Shaping a nanobody against a DUF7793 domain-containing protein from Saprospira

The nanobody covers a patch of this Saprospira DUF7793 domain-containing protein where a largely nonpolar turn between two strands lies beside the end of a helix and the loop that follows it. All structures and outcomes here are computed: a prediction of the complex, rather than an experiment, decides how each design fares.

Target sequence: MEKQNYIKTPIAKAWPIAPGIIRVVYDEVITNPDDVHAHIDQLRQTFGEGLWLLSDLRQMKKTNQEVRSALSSGKIVAVGAAVIMGNGLSKIIGNLFLKFSKPKITTRIFTDEEKAIEWLKEQVVK

Starting nanobody: EVQLVESGGGLVQAGGFLRLSCELRGSTLSDYGMAWFRQAPGKEREFVAGMLKNPLYAEFVKGRFTISRDNAKSTVYLQMSSLKPEDTAIYFCARGSGRIVSKIPEWYDYWGRGTQVTVSS

Predicted complex (target, then binder):
């Protein structure tokens, strides 16, 4: 069962969905950057490196600049991400994340989960 | 066809050393994450070490093993030191499906036949 490798980090739930691809569903409120560092460490220790992330921000309602900065340090774990945004506040938060974090990894924004997964599968085989 | 050929296993006394080798045939090494797993009798296969660019080690390794790779020779190595009887197992080399290093064995497309390591007390 795919969720055998399910983990809950201080800021997200994460599990593998395909070889090399980890789904990460972020919590509603993420304001402590120390929690982000613990999250990144847990992903690496559980899943490894060279990963592609399906980063689901649709539940996120509140964050800050320190958290966004800490998330940009995730290049140790991930080489790229598909970011799923909803409408309203989650879109605003996602846009701010991309604008101010200047991510060091390949990142693409989606509103359609199936298209995000298709794109990720293409990236993993490159 | 992609093939993995392990060598270097054997019988060694506790505290001893072994160097395992894994030759990748039919593919280039440089684009793939490579890993060593081990399986003792009656136990599930467990991750030992893996490498794409940087090494990743299982917690039980505690600095005793070093993974390395030589892309020109299409070979991955596991230098084992301070060996303990609990390290006794068949050691398998595995190639990931791409540029991935993972502790999840289902994410590896190709596996060698394994090489036996036996550590006597």
């Amino acid at each position: 069962m795919e969720k055998q490798n399910y983990i809950k980090t201080p800021i997200a739930k994460a599990w593998p969905i395909a070889p090399g691809i980890i789904r990460v569903v972020y919590d509603e409120v993420i304001t402590n950057p120390d929690d982000v560092h613990a999250h990144i460490d847990q992903l690496r220790q559980t899943f490894g490196e060279g990963l592609w992330l399906l980063s689901d921000l649709r539940q996120m309602k509140k964050t800050n600049q320190e958290v966004r900065s800490a998330l940009s340090s995730g290049k140790i774990v991930a080489v790229g991400a598909a970011v799923i945004m909803g409408n309203g506040l989650s879109k605003i938060i996602g846009n701010l994340f991309l604008k101010f974090s200047k991510p060091k990894i390949t990142t693409r924004i989606f509103t359609d989960e199936e298209k995000a997964i298709e794109w990720l599968k293409e990236q993993v085989v490159k | 066809e992609v093939q993995l050929v392990e060598s270097g296993g054997g019988l060694v006394q506790a505290g001893g050393f072994l160097r395992l080798s894994c030759e990748l045939r039919g593919s280039t090494l440089s684009d793939y994450g490579m890993a060593w797993f081990r399986q003792a009798p009656g136990k599930e296969r467990e991750f030992v070490a893996g490498m794409l660019k940087n090494p990743l080690y299982a917690e039980f390794v505690k600095g005793r093993f070093t993974i390395s790779r030589d892309n020109a020779k299409s070979t991955v190595y596991l230098q084992m030191s301070s060996l303990k009887p609990e390290d006794t197992a068949i050691y398998f080399c595995a190639r990931g499906s791409g540029r991935i290093v993972s502790k999840i064995p289902e994410w590896y497309d190709y596996w060698g036949r394994g090489t036996q390591v036996t550590v006597s007390s």

Residues are numbered sequentially along each chain, without an antibody numbering scheme. At the start, the binder works through CDR3. Its W107 lies against target P16, A18, P19, G20, I22 and L51, flanked by its I100 and I104, while its V101, S102 and K103 hydrogen-bond to the target backbone. Each step alters the best design so far, the incumbent.

1. The changes are P to R at position 55, R to N at position 99 and S to F at position 102. Binder P55 grazes target R44, R99 grazes target E49 and G50, and S102 hydrogen-bonds to the backbone of target F47. Predicted affinity is lower, and the starting design stays. No reliable pose emerges. Phenylalanine cannot supply serine's side-chain hydrogen bond, a plausible cost, though the other changes may contribute.

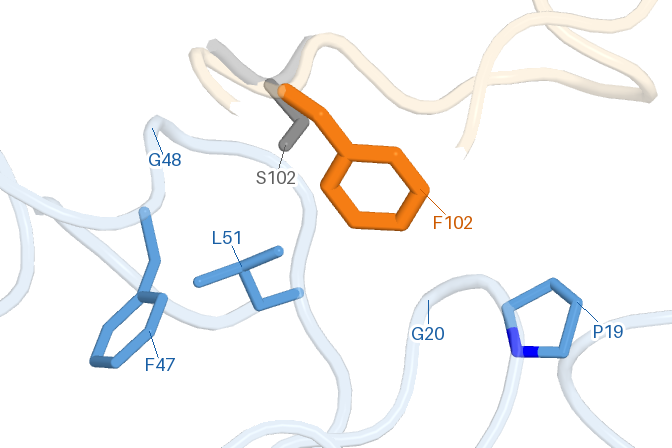
S to F at position 102 near target F47, G48 and L51, with the old side chain gray, the new one orange and target residues blue. Throughout, dashed lines are the polar contacts of just the one model drawn; the description keeps to bonds found in a majority of the models.

2. This step combines V to I at position 101, I to Y at position 104 and W to A at position 107. Binder V101 pairs backbones with target E49, I104 touches target N5 and P16, and W107 covers the nonpolar patch. The variant scores below the incumbent and is dropped. Its placement is uncertain, but replacing a broad indole with a methyl group probably leaves much of that patch uncovered.

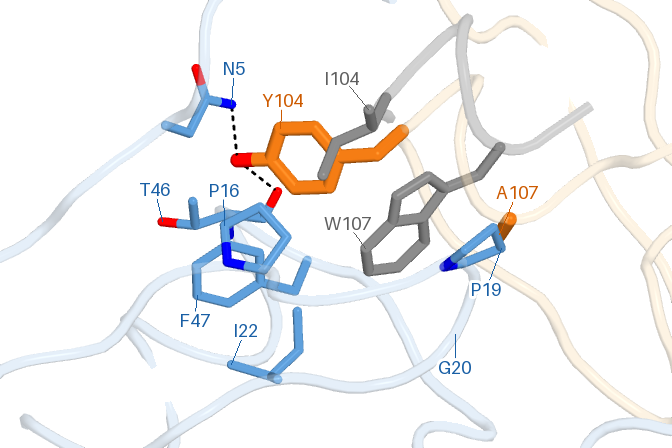
W to A at position 107 and I to Y at position 104, with target N5, P16, P19 and I22.

3. The lone change is V to M at position 101, where valine shares a backbone hydrogen bond with target E49. Predicted affinity is far higher, and this becomes the incumbent. Methionine keeps the bond and also rests against E49, as does binder L52 in CDR2. A longer, unbranched side chain may fit better along the glutamate's methylene groups and help CDR2 settle beside it.

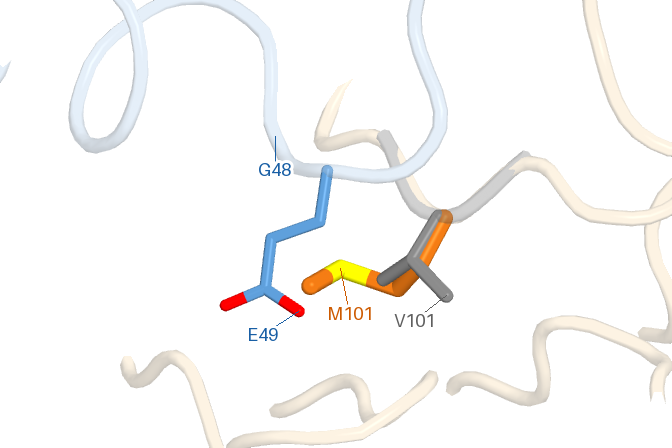
V to M at position 101, beside target G48 and E49.

4. Next come L to F at position 52, M to L at position 101 and W to A at position 107. Binder L52 and M101 both lean on target E49, and W107 spans the turn around target P19. The design scores far below the incumbent and is set aside. There is no dependable pose to inspect. Losing the indole is again a suspect, although both neighbours of E49 change with it.

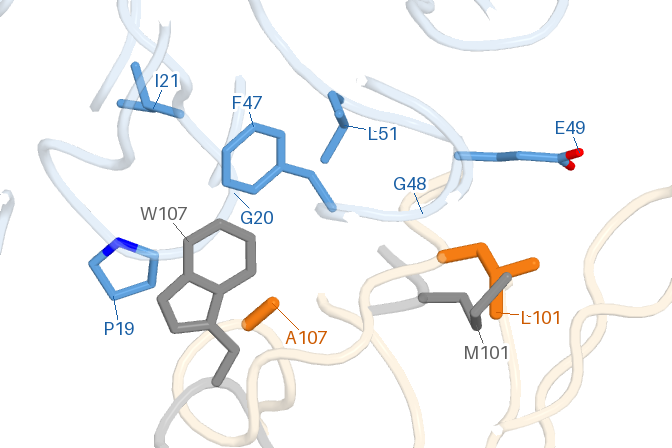
W to A at position 107 and M to L at position 101, with target P19, G20, E49 and L51.

5. The changes are P to T at position 55, G to P at position 96 and G to R at position 98. Binder P55 now makes a backbone hydrogen bond to target R44, while neither glycine has a steady contact. This design scores above the incumbent, and all three changes carry forward. T55 keeps the bond, P96 stays off the target, R98 reaches target V124, and W107 regains a contact with target L51. Arginine's long stem may extend the interface, and replacing glycines may stiffen CDR3, but the step cannot apportion credit.

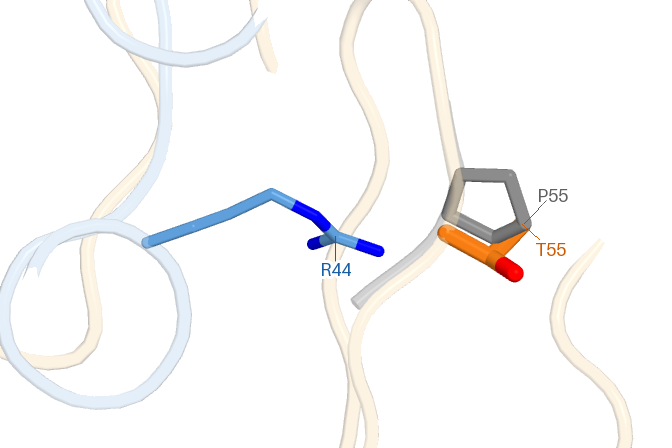
P to T at position 55, beside target R44.

6. In CDR1, the change is L to I at position 29, a residue with no lasting target contact. Predicted affinity is about the same, so the incumbent keeps its leucine. Isoleucine makes no steady contact either, and a conservative swap away from the interface presumably has little to disturb.

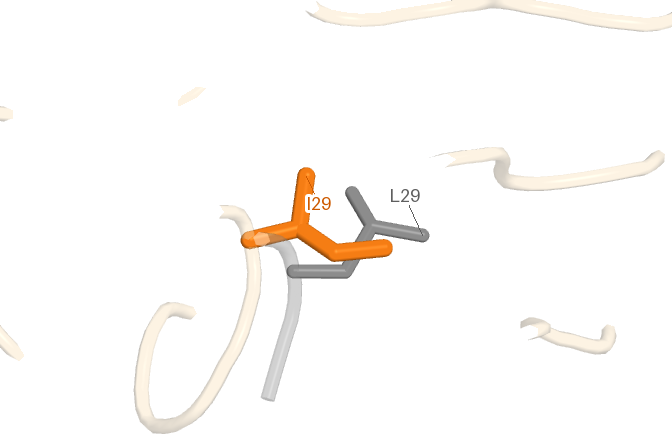
L to I at position 29, with no target residue close enough to draw.

7. This step makes K to A at position 53, R to E at position 98 and M to V at position 101. Binder K53 and M101 form backbone hydrogen bonds with target E49, and R98 touches target V124. Predicted affinity is far lower, and the incumbent stands. E98 and V101 retain their predecessors' contacts, but A53 only brushes E49, and binder N54 loses its hydrogen bonds and packing there. A loosened CDR2 hold on E49 is a likely cause, though no single change can be blamed.

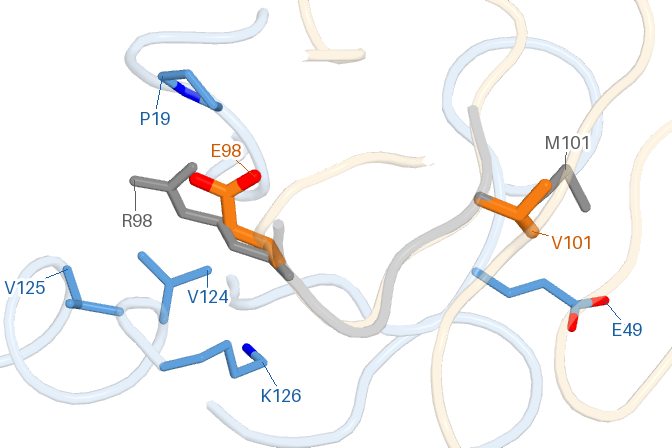
M to V at position 101 and R to E at position 98, with target P19, E49 and V124 to K126.

8. The single change is L to D at position 56, where leucine lies against target Q45. The variant scores below the incumbent, so leucine stays. Aspartate finds no steady partner, and the loss spreads: binder T55 gives up its bond to target R44, I104 leaves target P16, and W107 leaves target A18. A short, charged group that prefers water probably cannot replace the packing that helps seat this edge of the binder.

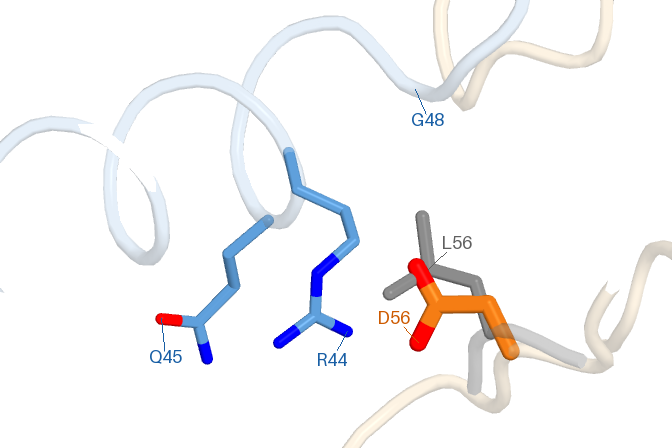
L to D at position 56, with target R44, Q45 and G48.

9. Here the changes are K to Y at position 53, R to E at position 98 and M to L at position 101. Binder K53 and M101 engage target E49, while R98 meets target V124. The result falls far below the incumbent and is discarded. Without a trustworthy pose, contacts cannot explain it. Charge reversal at position 98 is shared with step 7, but so is the loss of both K53 and M101.

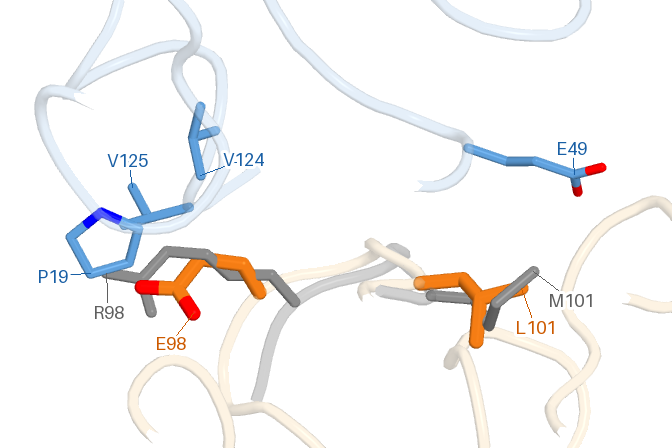
M to L at position 101 and R to E at position 98, with target P19, E49, V124 and V125.

10. The step brings together L to I at position 52, T to D at position 55 and R to Q at position 98. The old residues contact target E49, R44 and V124, respectively. Predicted affinity is much lower, and none is adopted. Each replacement keeps its contact, yet binder N54 loses its backbone bond to E49 and W107 slips off target L51. The cost may be indirect, through shifted loops or a more negative binder facing E49.

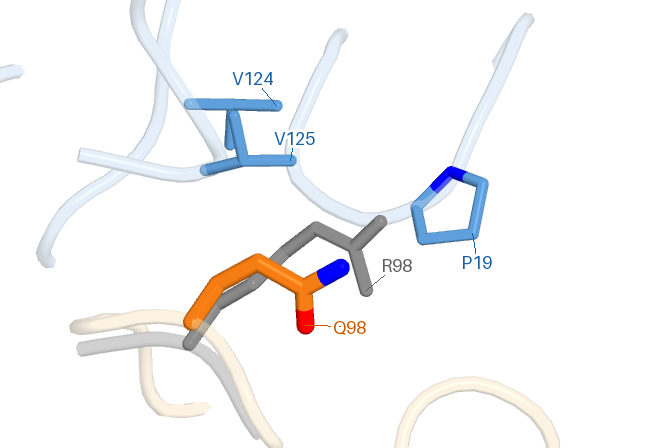
R to Q at position 98, with target P19, V124 and V125.

11. The change is S to D at position 97, a CDR3 residue without a stable target contact. The design scores about level with the incumbent, which is retained. Aspartate also stays clear of the target, suggesting that a negative charge is tolerated at this spot.

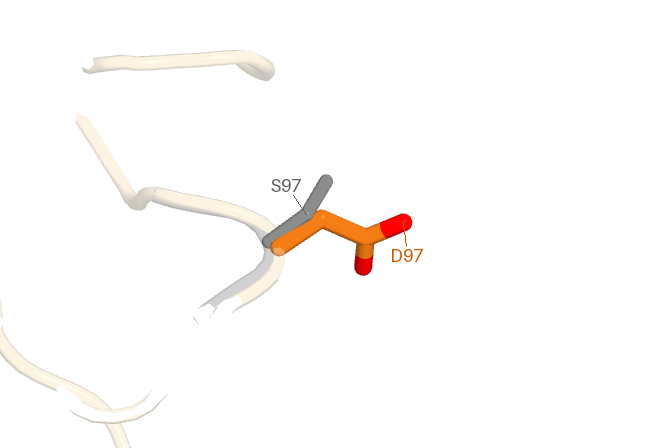
S to D at position 97, with no target residue near enough to show.

12. This step makes M to V at position 101 by itself. Methionine both pairs backbones with target E49 and lies against it. Predicted affinity is lower, so methionine remains. Valine preserves both interactions, but binder L56 loses touch with target Q45. With step 3, this supports methionine over valine in two backgrounds. Its advantage seems to go beyond simply touching E49, perhaps to how CDR2 is positioned.

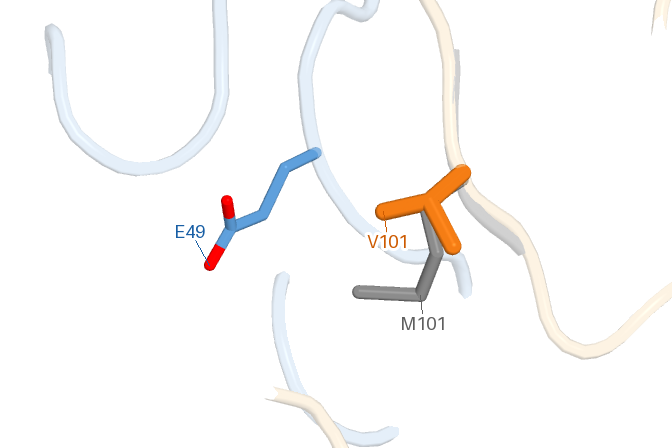
M to V at position 101, beside target E49.

13. The changes are I to L at position 100, K to I at position 103 and W to I at position 107. Binder I100 touches target G20, K103 lies along target Q45 and bonds to its backbone, and W107 covers the nonpolar patch. The variant scores below the incumbent and is not kept. It docks differently, with L100 on target G48, I103 on target N5 and P16, and I107 on target P19 alone. Nonpolar character apparently does not suffice to replace the indole's breadth and the lysine's hydrogen bond together.

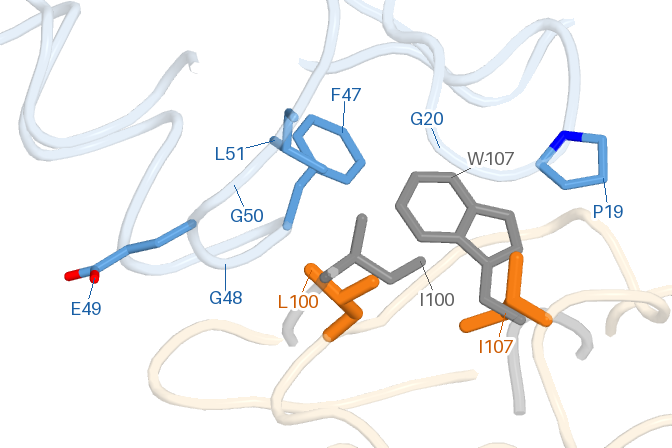
W to I at position 107 and I to L at position 100, with target P19, G20 and F47 to L51.

14. Next are L to I at position 52, N to G at position 54 and S to R at position 102. Binder L52 touches target E49, N54 holds it through packing and hydrogen bonds, and S102 bonds to the backbone of target F47. Predicted affinity is far lower, leaving the incumbent in place. No convincing complex is modelled. Glycine removes an amide suited to bonding with glutamate, and arginine may be too large for serine's site; either could matter.

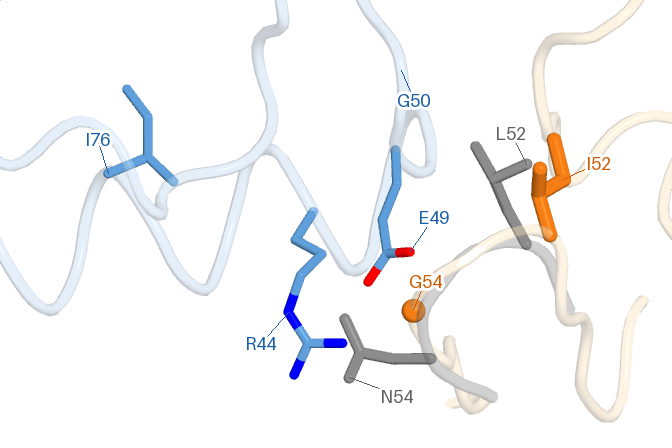
N to G at position 54 and L to I at position 52, with target R44, E49, G50 and I76.

15. The changes are L to F at position 56, R to P at position 99 and S to D at position 102. Binder L56 rests on target Q45, R99 skims target G50 and K126, and S102 bonds to the backbone of target F47. The design scores far below the incumbent and is rejected. Its pose is unresolved. Aspartate could not donate a hydrogen bond as serine can, and proline might distort CDR3, but neither is tested alone.

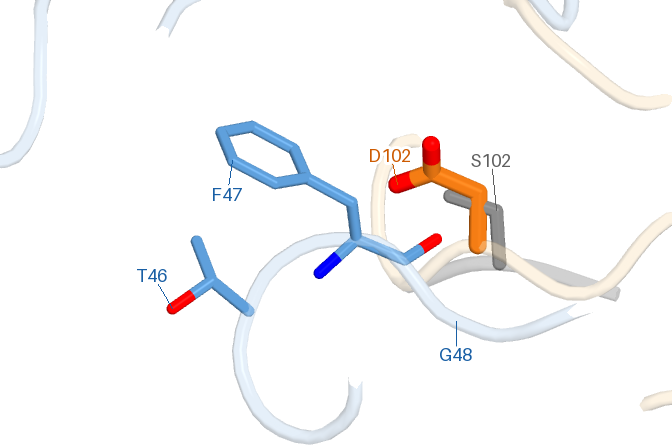
S to D at position 102, laid onto the earlier design's pose, with target T46, F47 and G48.

The best design is the one from step 5, carrying V to M at position 101, P to T at position 55, G to P at position 96 and G to R at position 98. Its predicted affinity is far higher than the starting nanobody's, and its interface is modelled with moderate confidence.

Final nanobody: EVQLVESGGGLVQAGGFLRLSCELRGSTLSDYGMAWFRQAPGKEREFVAGMLKNTLYAEFVKGRFTISRDNAKSTVYLQMSSLKPEDTAIYFCARPSRRIMSKIPEWYDYWGRGTQVTVSS

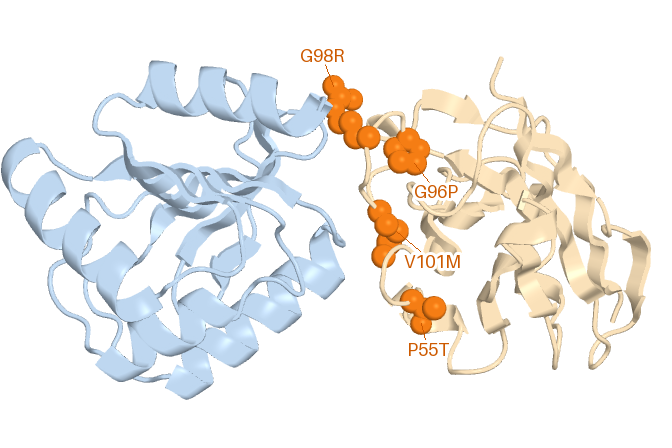
The final complex, with the target pale blue, the binder pale orange and side chains that differ from the start as orange spheres.

The predictions favor a binder that surrounds target E49 while covering the nonpolar turn. The clearest preferences, from single changes, are flexible methionine over valine at binder position 101 and nonpolar leucine over aspartate at position 56, against target Q45. Evidence from combined changes is less certain. It favors keeping binder L52, K53 and the N54 amide around E49, a broad aromatic ring at 107, a small hydroxyl at 102, lysine at 103 and arginine at 98 beside target V124. Binder positions 29 and 97 tolerate the swaps tried, without gain. The things to avoid, as modelled, are shrinking W107, putting bulk or charge at 102, placing acidic residues at 55, 56 or 98, and loosening CDR2's hold on E49.